Changing a nanobody against ribosomal protein L7AE

The target is the large-subunit ribosomal protein L7AE from Eubacteriales: MSENRIYSFIGLARKAGKVAAGDCAVESAIKRGKAACVILSEDASPNTEKKYLGICGAKGIPIIRFGARQRLGEILGKEMYSVIAVTDMGFASRIEEMIQDESNHDKLR

The starting nanobody is: QVQLVESGGGLVQVGGSLRLSCVVSGSFFIPPTMGWYRQAPGKRREMVADITIGGNTEYAGSVKGRFTISRDNAKKTSYLQMNNVKPEDTGVYYCRLTSLLSYWGQGTQVTVSS

Computed backbone of the complex, before any changes:
């Protein structure tokens, strides 16, 4: 249930033009200095994971584990997305907050 | 949720050494900037050391040359090696993670005795 709110908010960020989705778009956003954070799906392939850990580590870009490829694809208009970039600091900060609250939700209540 | 757990605090004699560790858990693949802060009784919390993902370090002037920060990205851990400790190093040491938000540990007590 709370994951659905995170997916919906990512969808809102996309509608606002603040999401780059997929390998090519994310790399471009990183190269142009537009990526505030990168979200990597929990079921991304080991090769995709290794790639973005390297790129984001070198650039100092936060990389956050969240979601399933299929669900990210559904909200962003394709079958699957393993990686997205959030290109606005306000949206990125809020998404980080929501994800971190979700993973510790039971402890705080 | 991001959790930061400090360990390694305790009692140490003047001139001695102590190593603090901070393990990060949560949804980060690699913690961004990690750091150590300290707070002595009646004083403000102050920066001690920072280390970026790339390994660039910064130190407070009062600890430069005596303390070394390092990190192990695979273990999501930062370390503070405290050498040649002084009475003014006494305080609660807090691990900090700086991403788009800041995250803090609960702190570990370091007490330097004569």
């Amino acid at each position: 249930m709370s994951e659905n709110r995170i997916y919906s908010f990512i969808g809102l960020a996309r509608k606002a033009g603040k999401v780059a989705a997929g390998d090519c778009a994310v790399e471009s956003a990183i190269k142009r200095g537009k990526a505030a954070c990168v979200i990597l799906s929990e079921d991304a392939s080991p090769n995709t994971e290794k790639k973005y850990l390297g790129i984001c580590g070198a650039k100092g870009i936060p990389i956050i584990r969240f979601g399933a490829r299929q669900r990210l694809g559904e909200i962003l208009g394709k079958e699957m997305y393993s990686v997205i970039a959030v290109t606005d600091m306000g949206f990125a900060s809020r998404i980080e907050e929501m994800i971190q609250d979700e993973s510790n939700h039971d402890k705080l209540r | 949720q991001v959790q930061l757990v400090e360990s390694g605090g305790g009692l140490v004699q003047v001139g001695g050494s102590l190593r603090l560790s901070c393990v990060v858990s949560g949804s980060f693949f690699i913690p961004p900037t990690m750091g150590w802060y300290r707070q002595a009784p009646g004083k403000r919390r102050e920066m001690v050391a920072d280390i970026t993902i790339g390994g660039n370090t910064e130190y407070a002037g009062s600890v430069k040359g005596r303390f070394t920060i390092s990190r192990d990205n695979a273990k999501k851990t930062s370390y503070l090696q405290m050498n040649n400790v002084k009475p003014e190093d006494t305080g609660v040491y807090y691990c900090r993670l700086t991403s788009l938000l800041s995250y803090w540990g609960q702190g570990t007590q370091v007490t330097v005795s004569s």

The site spans a target strand (Ile63 to Arg65), the loop before it, and helices bearing Leu53 and Met89 to Asn104. The nanobody's CDR1 lies along the strand, while its CDR3 and N-terminus meet the latter helix. Residues are numbered sequentially along each chain, not by an antibody scheme. All structures and outcomes here are computed predictions, not laboratory measurements. Each mutant is compared with the parent, the best design so far.

1. F28W+L101Y is expected to hurt badly. In the parent, Phe28 packs against target Ile64 and Glu96, and Leu101 against target Glu96 and Glu97. The mutant has no reliable placement on the target. Both side chains grow, so crowding at either is plausible.

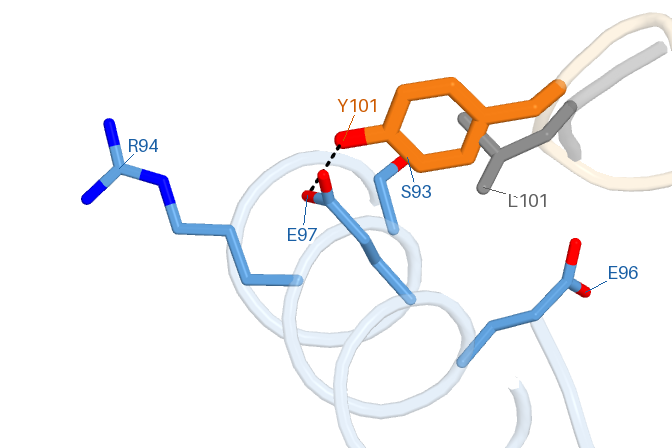
L101Y beside target Ser93, Glu96 and Glu97, with the old side chain gray, the new one orange and target residues blue. Throughout, dashed lines are the polar contacts of just the one model drawn; some don't hold up in repeat predictions, and the text doesn't count them.

2. Y103P is far inferior by the score. Tyr103 hydrogen-bonds to target Glu96 and rests on target Gln100. Proline has neither the hydroxyl nor the aromatic face and restricts the backbone, which may explain why no dependable complex emerges.

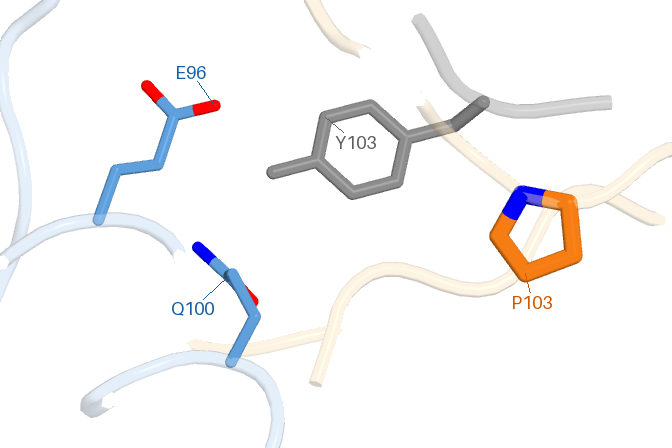
Y103P laid onto the parent's pose, near target Glu96 and Gln100.

3. S99T+L100M is less likely to bind, by the model. Thr99 keeps serine's hydrogen bond to target Glu96. Met100 retains leucine's contacts with target Met89, Ala92 and Ser93 and adds Cys37, Pro62 and Glu96. However, the binder's Leu101 loses its backbone hydrogen bond to Glu96, so the wider packing may disturb the loop.

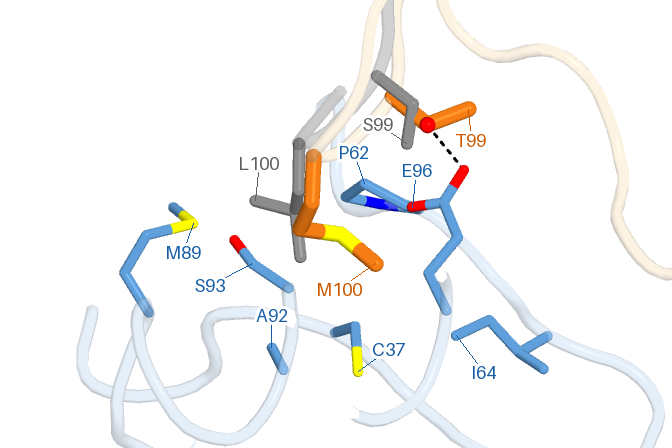
S99T+L100M among target Cys37, Pro62, Met89, Ala92, Ser93 and Glu96.

4. For S27P+S99E the predicted effect is strongly negative, and the pose becomes uncertain. Ser27 makes a backbone hydrogen bond with target Arg65, which proline could disrupt. Glu99 would replace a hydroxyl bonded to target Glu96 with a repelling negative charge. Either could be responsible.

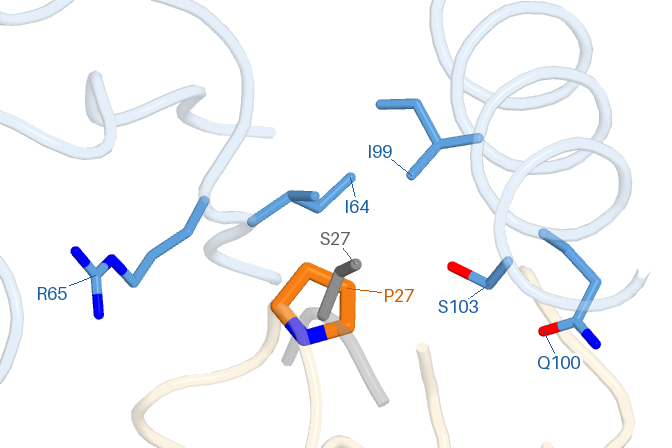
S27P near target Ile64, Arg65 and Gln100.

5. L100V is expected to help, and it becomes the parent. Valine gives up target Met89, keeps Ala92 and Ser93, and gains Cys37, Pro62 and Glu96, including a backbone hydrogen bond to Glu96. The binder's Leu101 now also touches target Ser93, though Val2 loses its packing on target Gln100. The shorter side chain probably lets CDR3 sit closer to the helix.

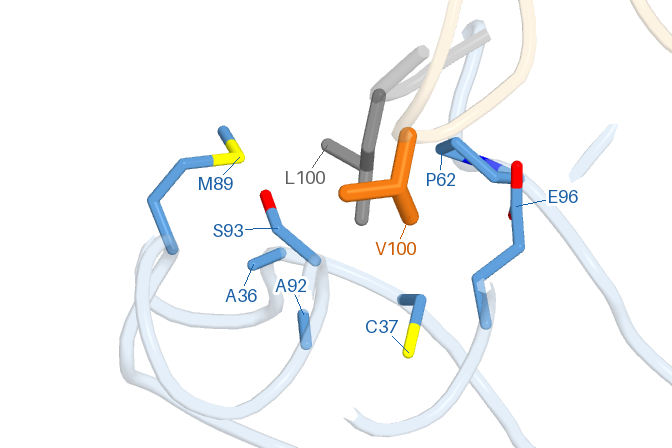
L100V among target Cys37, Pro62, Met89, Ala92, Ser93 and Glu96.

6. G54I+V100L is inferior by the score. In CDR2, Ile54 packs against target Gly57, which Gly54 only grazes. Leu100 reaches target Met89 again, and Leu101 loses target Ser93. This fits a preference for valine, although Ile54 may contribute.

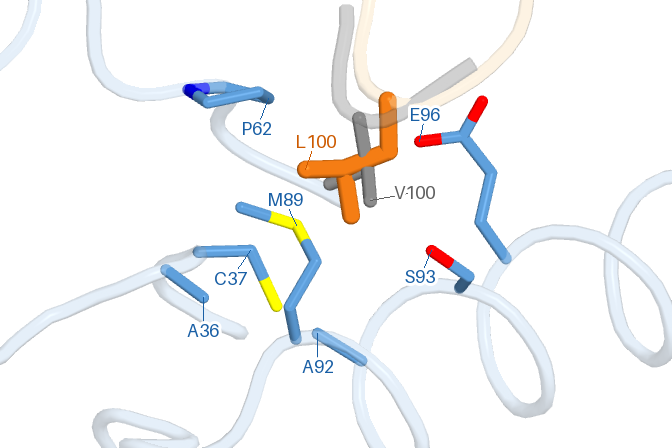
V100L among target Cys37, Pro62, Met89, Ser93 and Glu96.

7. The model makes L101K+Y103H much less likely to bind. Lys101 only brushes target Glu96 and Glu97, and His103 hardly reaches Glu96. The hydrogen bonds from both positions to Glu96 disappear, along with their packing. A positive charge near these glutamates does not appear to compensate.

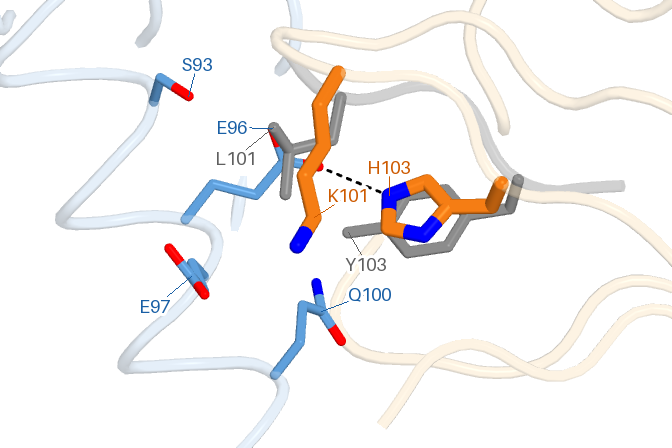
L101K+Y103H facing target Ser93, Glu96, Glu97 and Gln100.

8. S27T+L101Y has a large negative predicted effect and yields no trustworthy pose. Ser27 has no stable target contact in this parent, whereas Leu101 lies against target Ser93, Glu96 and Glu97. Tyrosine is therefore the likelier cause, though it is not isolated here.

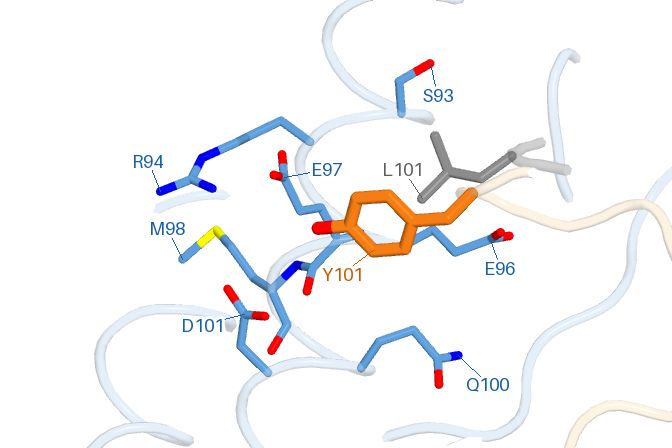
L101Y laid onto the parent's pose, near target Ser93, Glu96 and Glu97.

9. L101F alone is expected to hurt severely. Leucine's contacts with the target helix, including its backbone bond to Glu96, give way to an unsettled pose. A rigid aromatic ring seems ill suited to this polar surface.

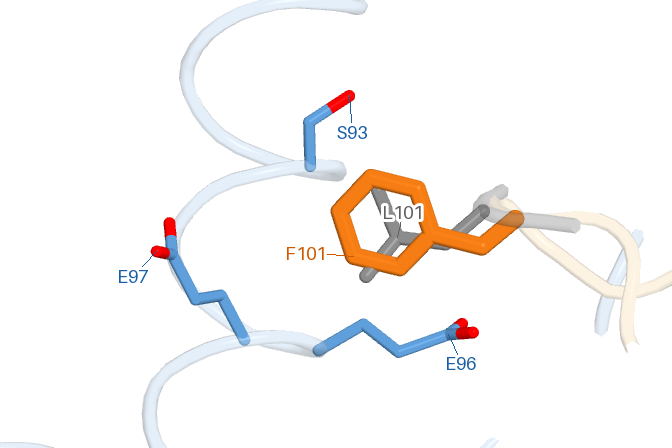
L101F beside target Ser93, Glu96 and Glu97.

10. P32K+N56S is superior by the score, and both changes are carried forward. Pro32 makes no lasting contact, but Lys32 lies against target Gly60 and Pro62, presumably through its long hydrocarbon stem. Neither Asn56 nor Ser56 engages the target. The binder's Val2 gains packing and a backbone hydrogen bond with target Gln100, while Val100 loses Pro62. Lysine is the more visible explanation, but the changes are not separated.

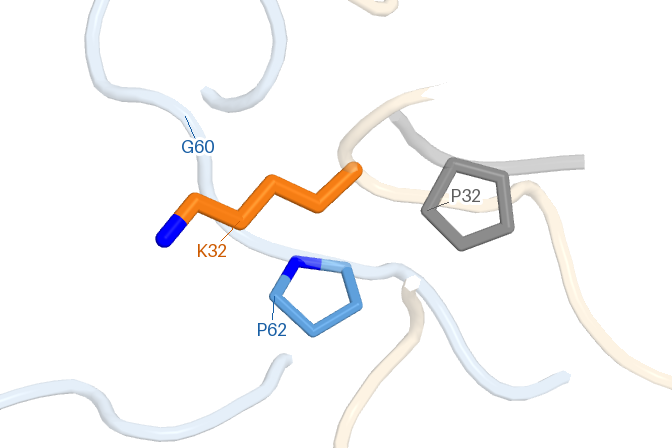
P32K beside target Gly60 and Pro62.

11. L101F, tried on this new parent, is far less likely to bind in the model. Leucine's packing on target Ser93, Glu96 and Glu97 is again replaced by an unreliable pose, suggesting that the added CDR1 contact cannot offset the ring.

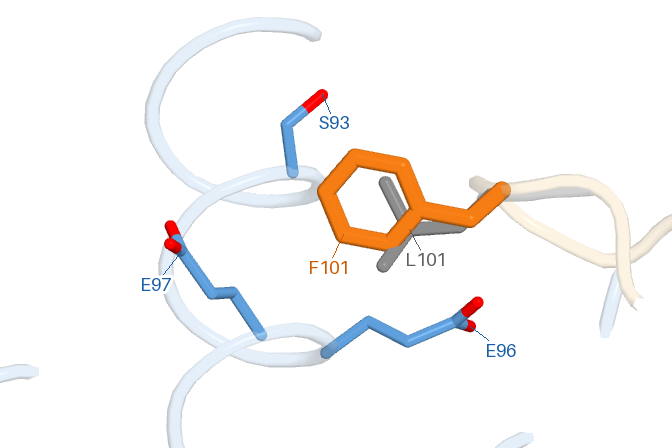
L101F near target Ser93, Glu96 and Glu97.

12. L101Y alone is greatly inferior by the score. Tyrosine keeps leucine's contacts and even adds a hydrogen bond to target Glu97, so local contacts do not explain the result. Farther away, Val2 loses its bond to target Gln100 and Phe28 leaves target Ile64. Fitting the ring may shift the whole nanobody.

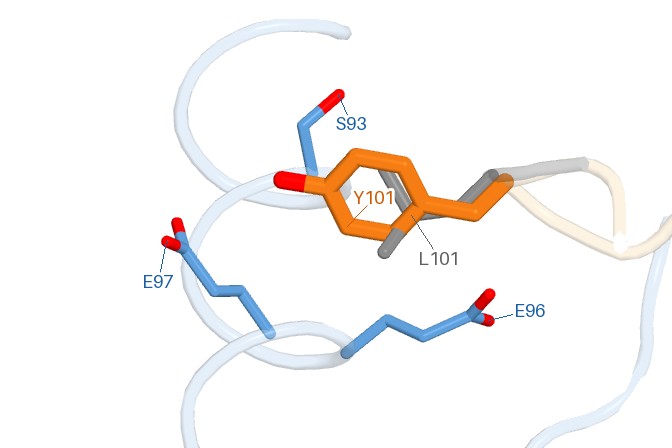
L101Y against target Ser93, Glu96 and Glu97.

13. The predicted effect of K32T+Y103I is sharply negative, with no convincing placement. Threonine may be too short to cover target Gly60 and Pro62 as lysine does, and isoleucine cannot supply tyrosine's hydrogen bond to target Glu96. The cost cannot be divided between them.

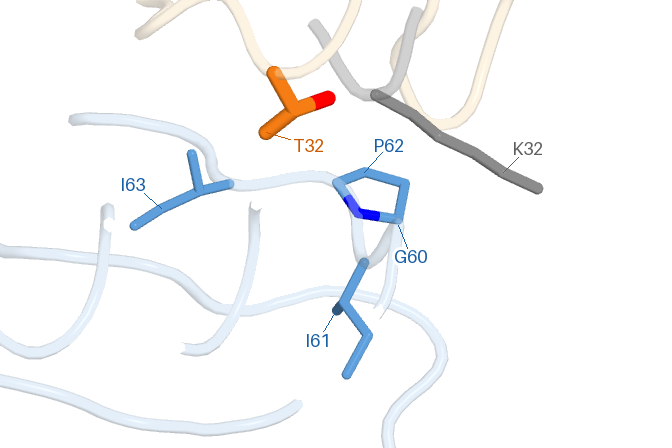
K32T near target Gly60, Ile61, Pro62 and Ile63.

14. G54T+V100W is expected to hurt greatly. Thr54 merely skims target Gly57 to Gly60. Trp100 trades valine's contact with target Cys37 for Ala36 and Met89, while the binder's Phe28 leaves target Ile64, Glu96 and Gln100 for Arg65. Bulk in CDR3 may be displacing CDR1.

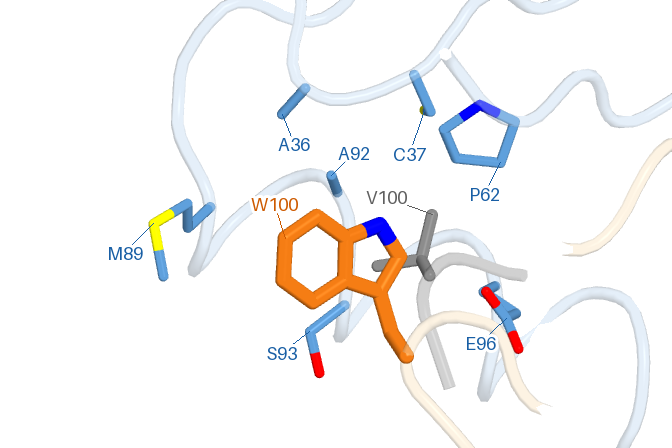
V100W among target Ala36, Cys37, Met89, Ala92, Ser93 and Glu96.

15. F28L is less likely to bind, the model suggests. In this parent, Phe28 packs against target Ile64, Glu96, Ile99 and Gln100 and makes the backbone hydrogen bond with Arg65. Leucine keeps only faint contact with target Ile63 and Ile64. The ring seems necessary to bridge strand and helix.

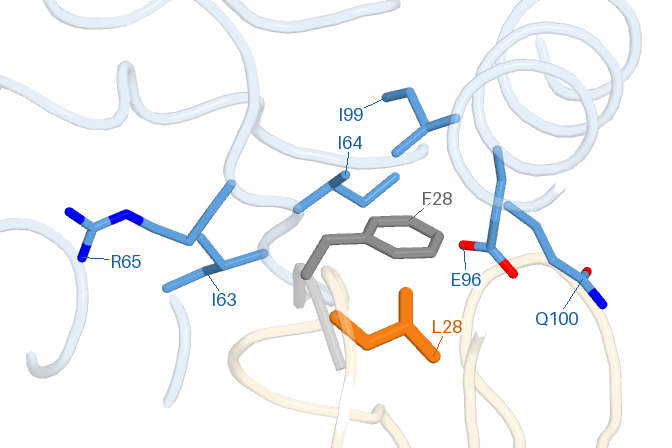
F28L near target Ile63, Ile64, Arg65, Glu96, Ile99 and Gln100.

16. F29L+V100L comes out inferior by the score. Residue 29 moves from target Ile64 to Glu96, and Val2 stops packing on target Gln100. As in mutant 6, Leu100 reaches target Met89 while Leu101 loses Ser93, which casts suspicion on the longer side chain at 100.

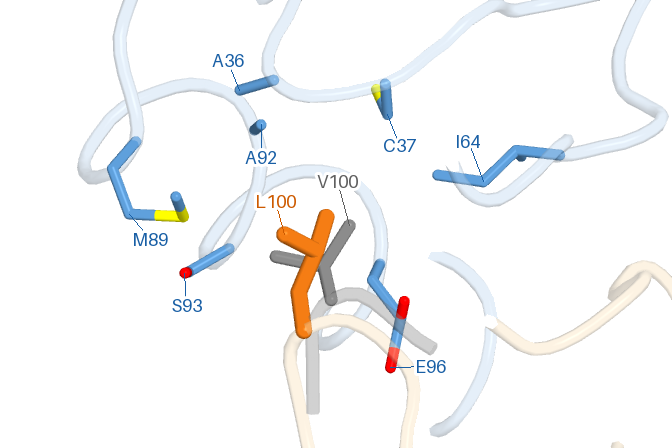
V100L among target Cys37, Met89, Ala92, Ser93 and Glu96.

17. G54R+S99K is much less likely to bind, by the model, and has no settled pose. Gly54 scarcely contacts target Gly57, while Ser99 hydrogen-bonds to target Glu96. Lysine complements that glutamate's charge but may be too long for serine's place. Arginine could also interfere.

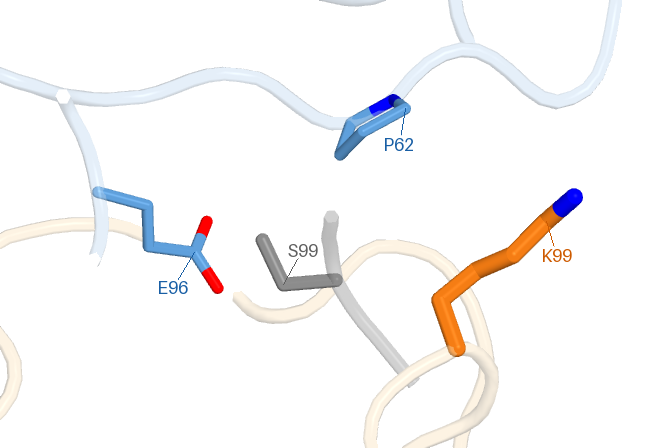
S99K laid onto the parent's pose, near target Pro62 and Glu96.

18. For T33S+L101N the predicted effect is positive, making it the new parent. Residue 33 stays clear of the target before and after. Asn101 drops leucine's packing on target Glu96 and Glu97, keeps the backbone bond to Glu96, and hydrogen-bonds to both the side chain and backbone of target Ser93. A compact amide plausibly suits this polar spot, though an indirect effect of Ser33 remains possible.

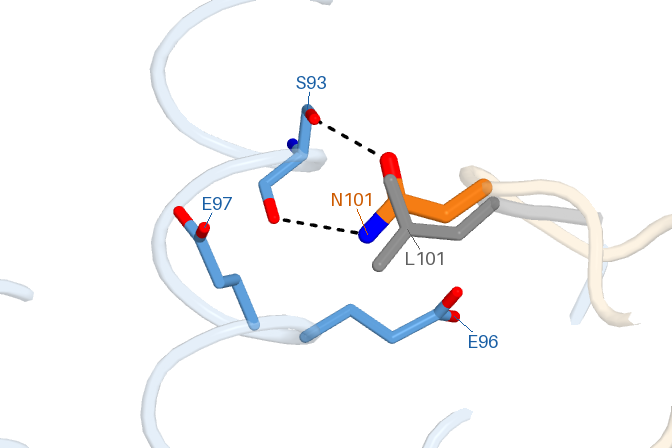
L101N beside target Ser93, Glu96 and Glu97.

19. F29L leaves the prediction about the same, and the parent stays. Leucine packs against target Ile64 and Glu96 just as phenylalanine does, so a ring seems dispensable here. This also points to V100L as the problem in mutant 16, although the parents differ.

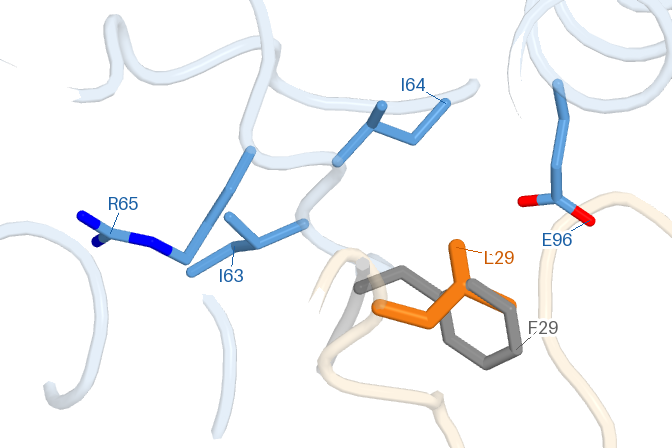
F29L near target Ile63, Ile64, Arg65 and Glu96.

The best design is mutant 18, which carries P32K+T33S+N56S+L100V+L101N. It is far superior to the start by the score, and its interface is predicted with confidence. Its sequence is: QVQLVESGGGLVQVGGSLRLSCVVSGSFFIPKSMGWYRQAPGKRREMVADITIGGSTEYAGSVKGRFTISRDNAKKTSYLQMNNVKPEDTGVYYCRLTSVNSYWGQGTQVTVSS

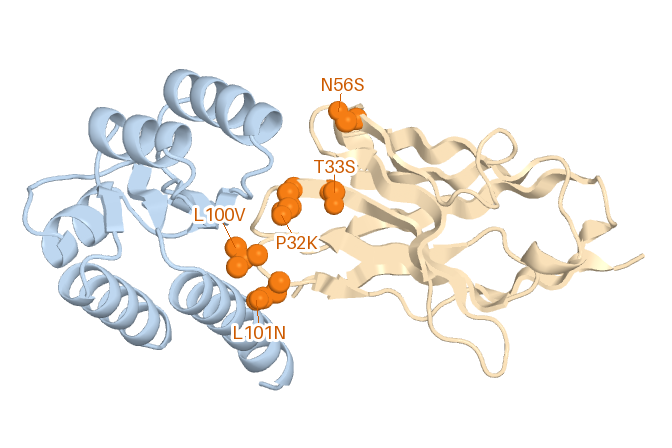
The final complex, with the target pale blue, the binder pale orange and side chains that differ from the start as orange spheres.

On this target, the predictions favor a CDR3 fitted closely around target Glu96. The binder's Ser99 and Tyr103 hydrogen-bond to it, as do the backbones of residues 100 and 101. Position 100 does best with a small branched hydrophobic side chain, valine, against target Cys37, Pro62 and Ala92. Position 101 does best with asparagine, bonded to target Ser93.

In CDR1, the predictions favor phenylalanine at 28 between strand and helix, either phenylalanine or leucine at 29, and lysine at 32 over target Gly60 and Pro62. The backbones of Phe28 and Ile30 pair with target Arg65 and Ile63, and the binder's Gln1 and Val2 add contacts from target Gln100 to Lys107.

The predictions argue against aromatic rings at 101, larger side chains at 100, and replacing Phe28 or Tyr103. Charges at 99 and enlargement of Gly54 also look unfavorable, though these appear only alongside other changes.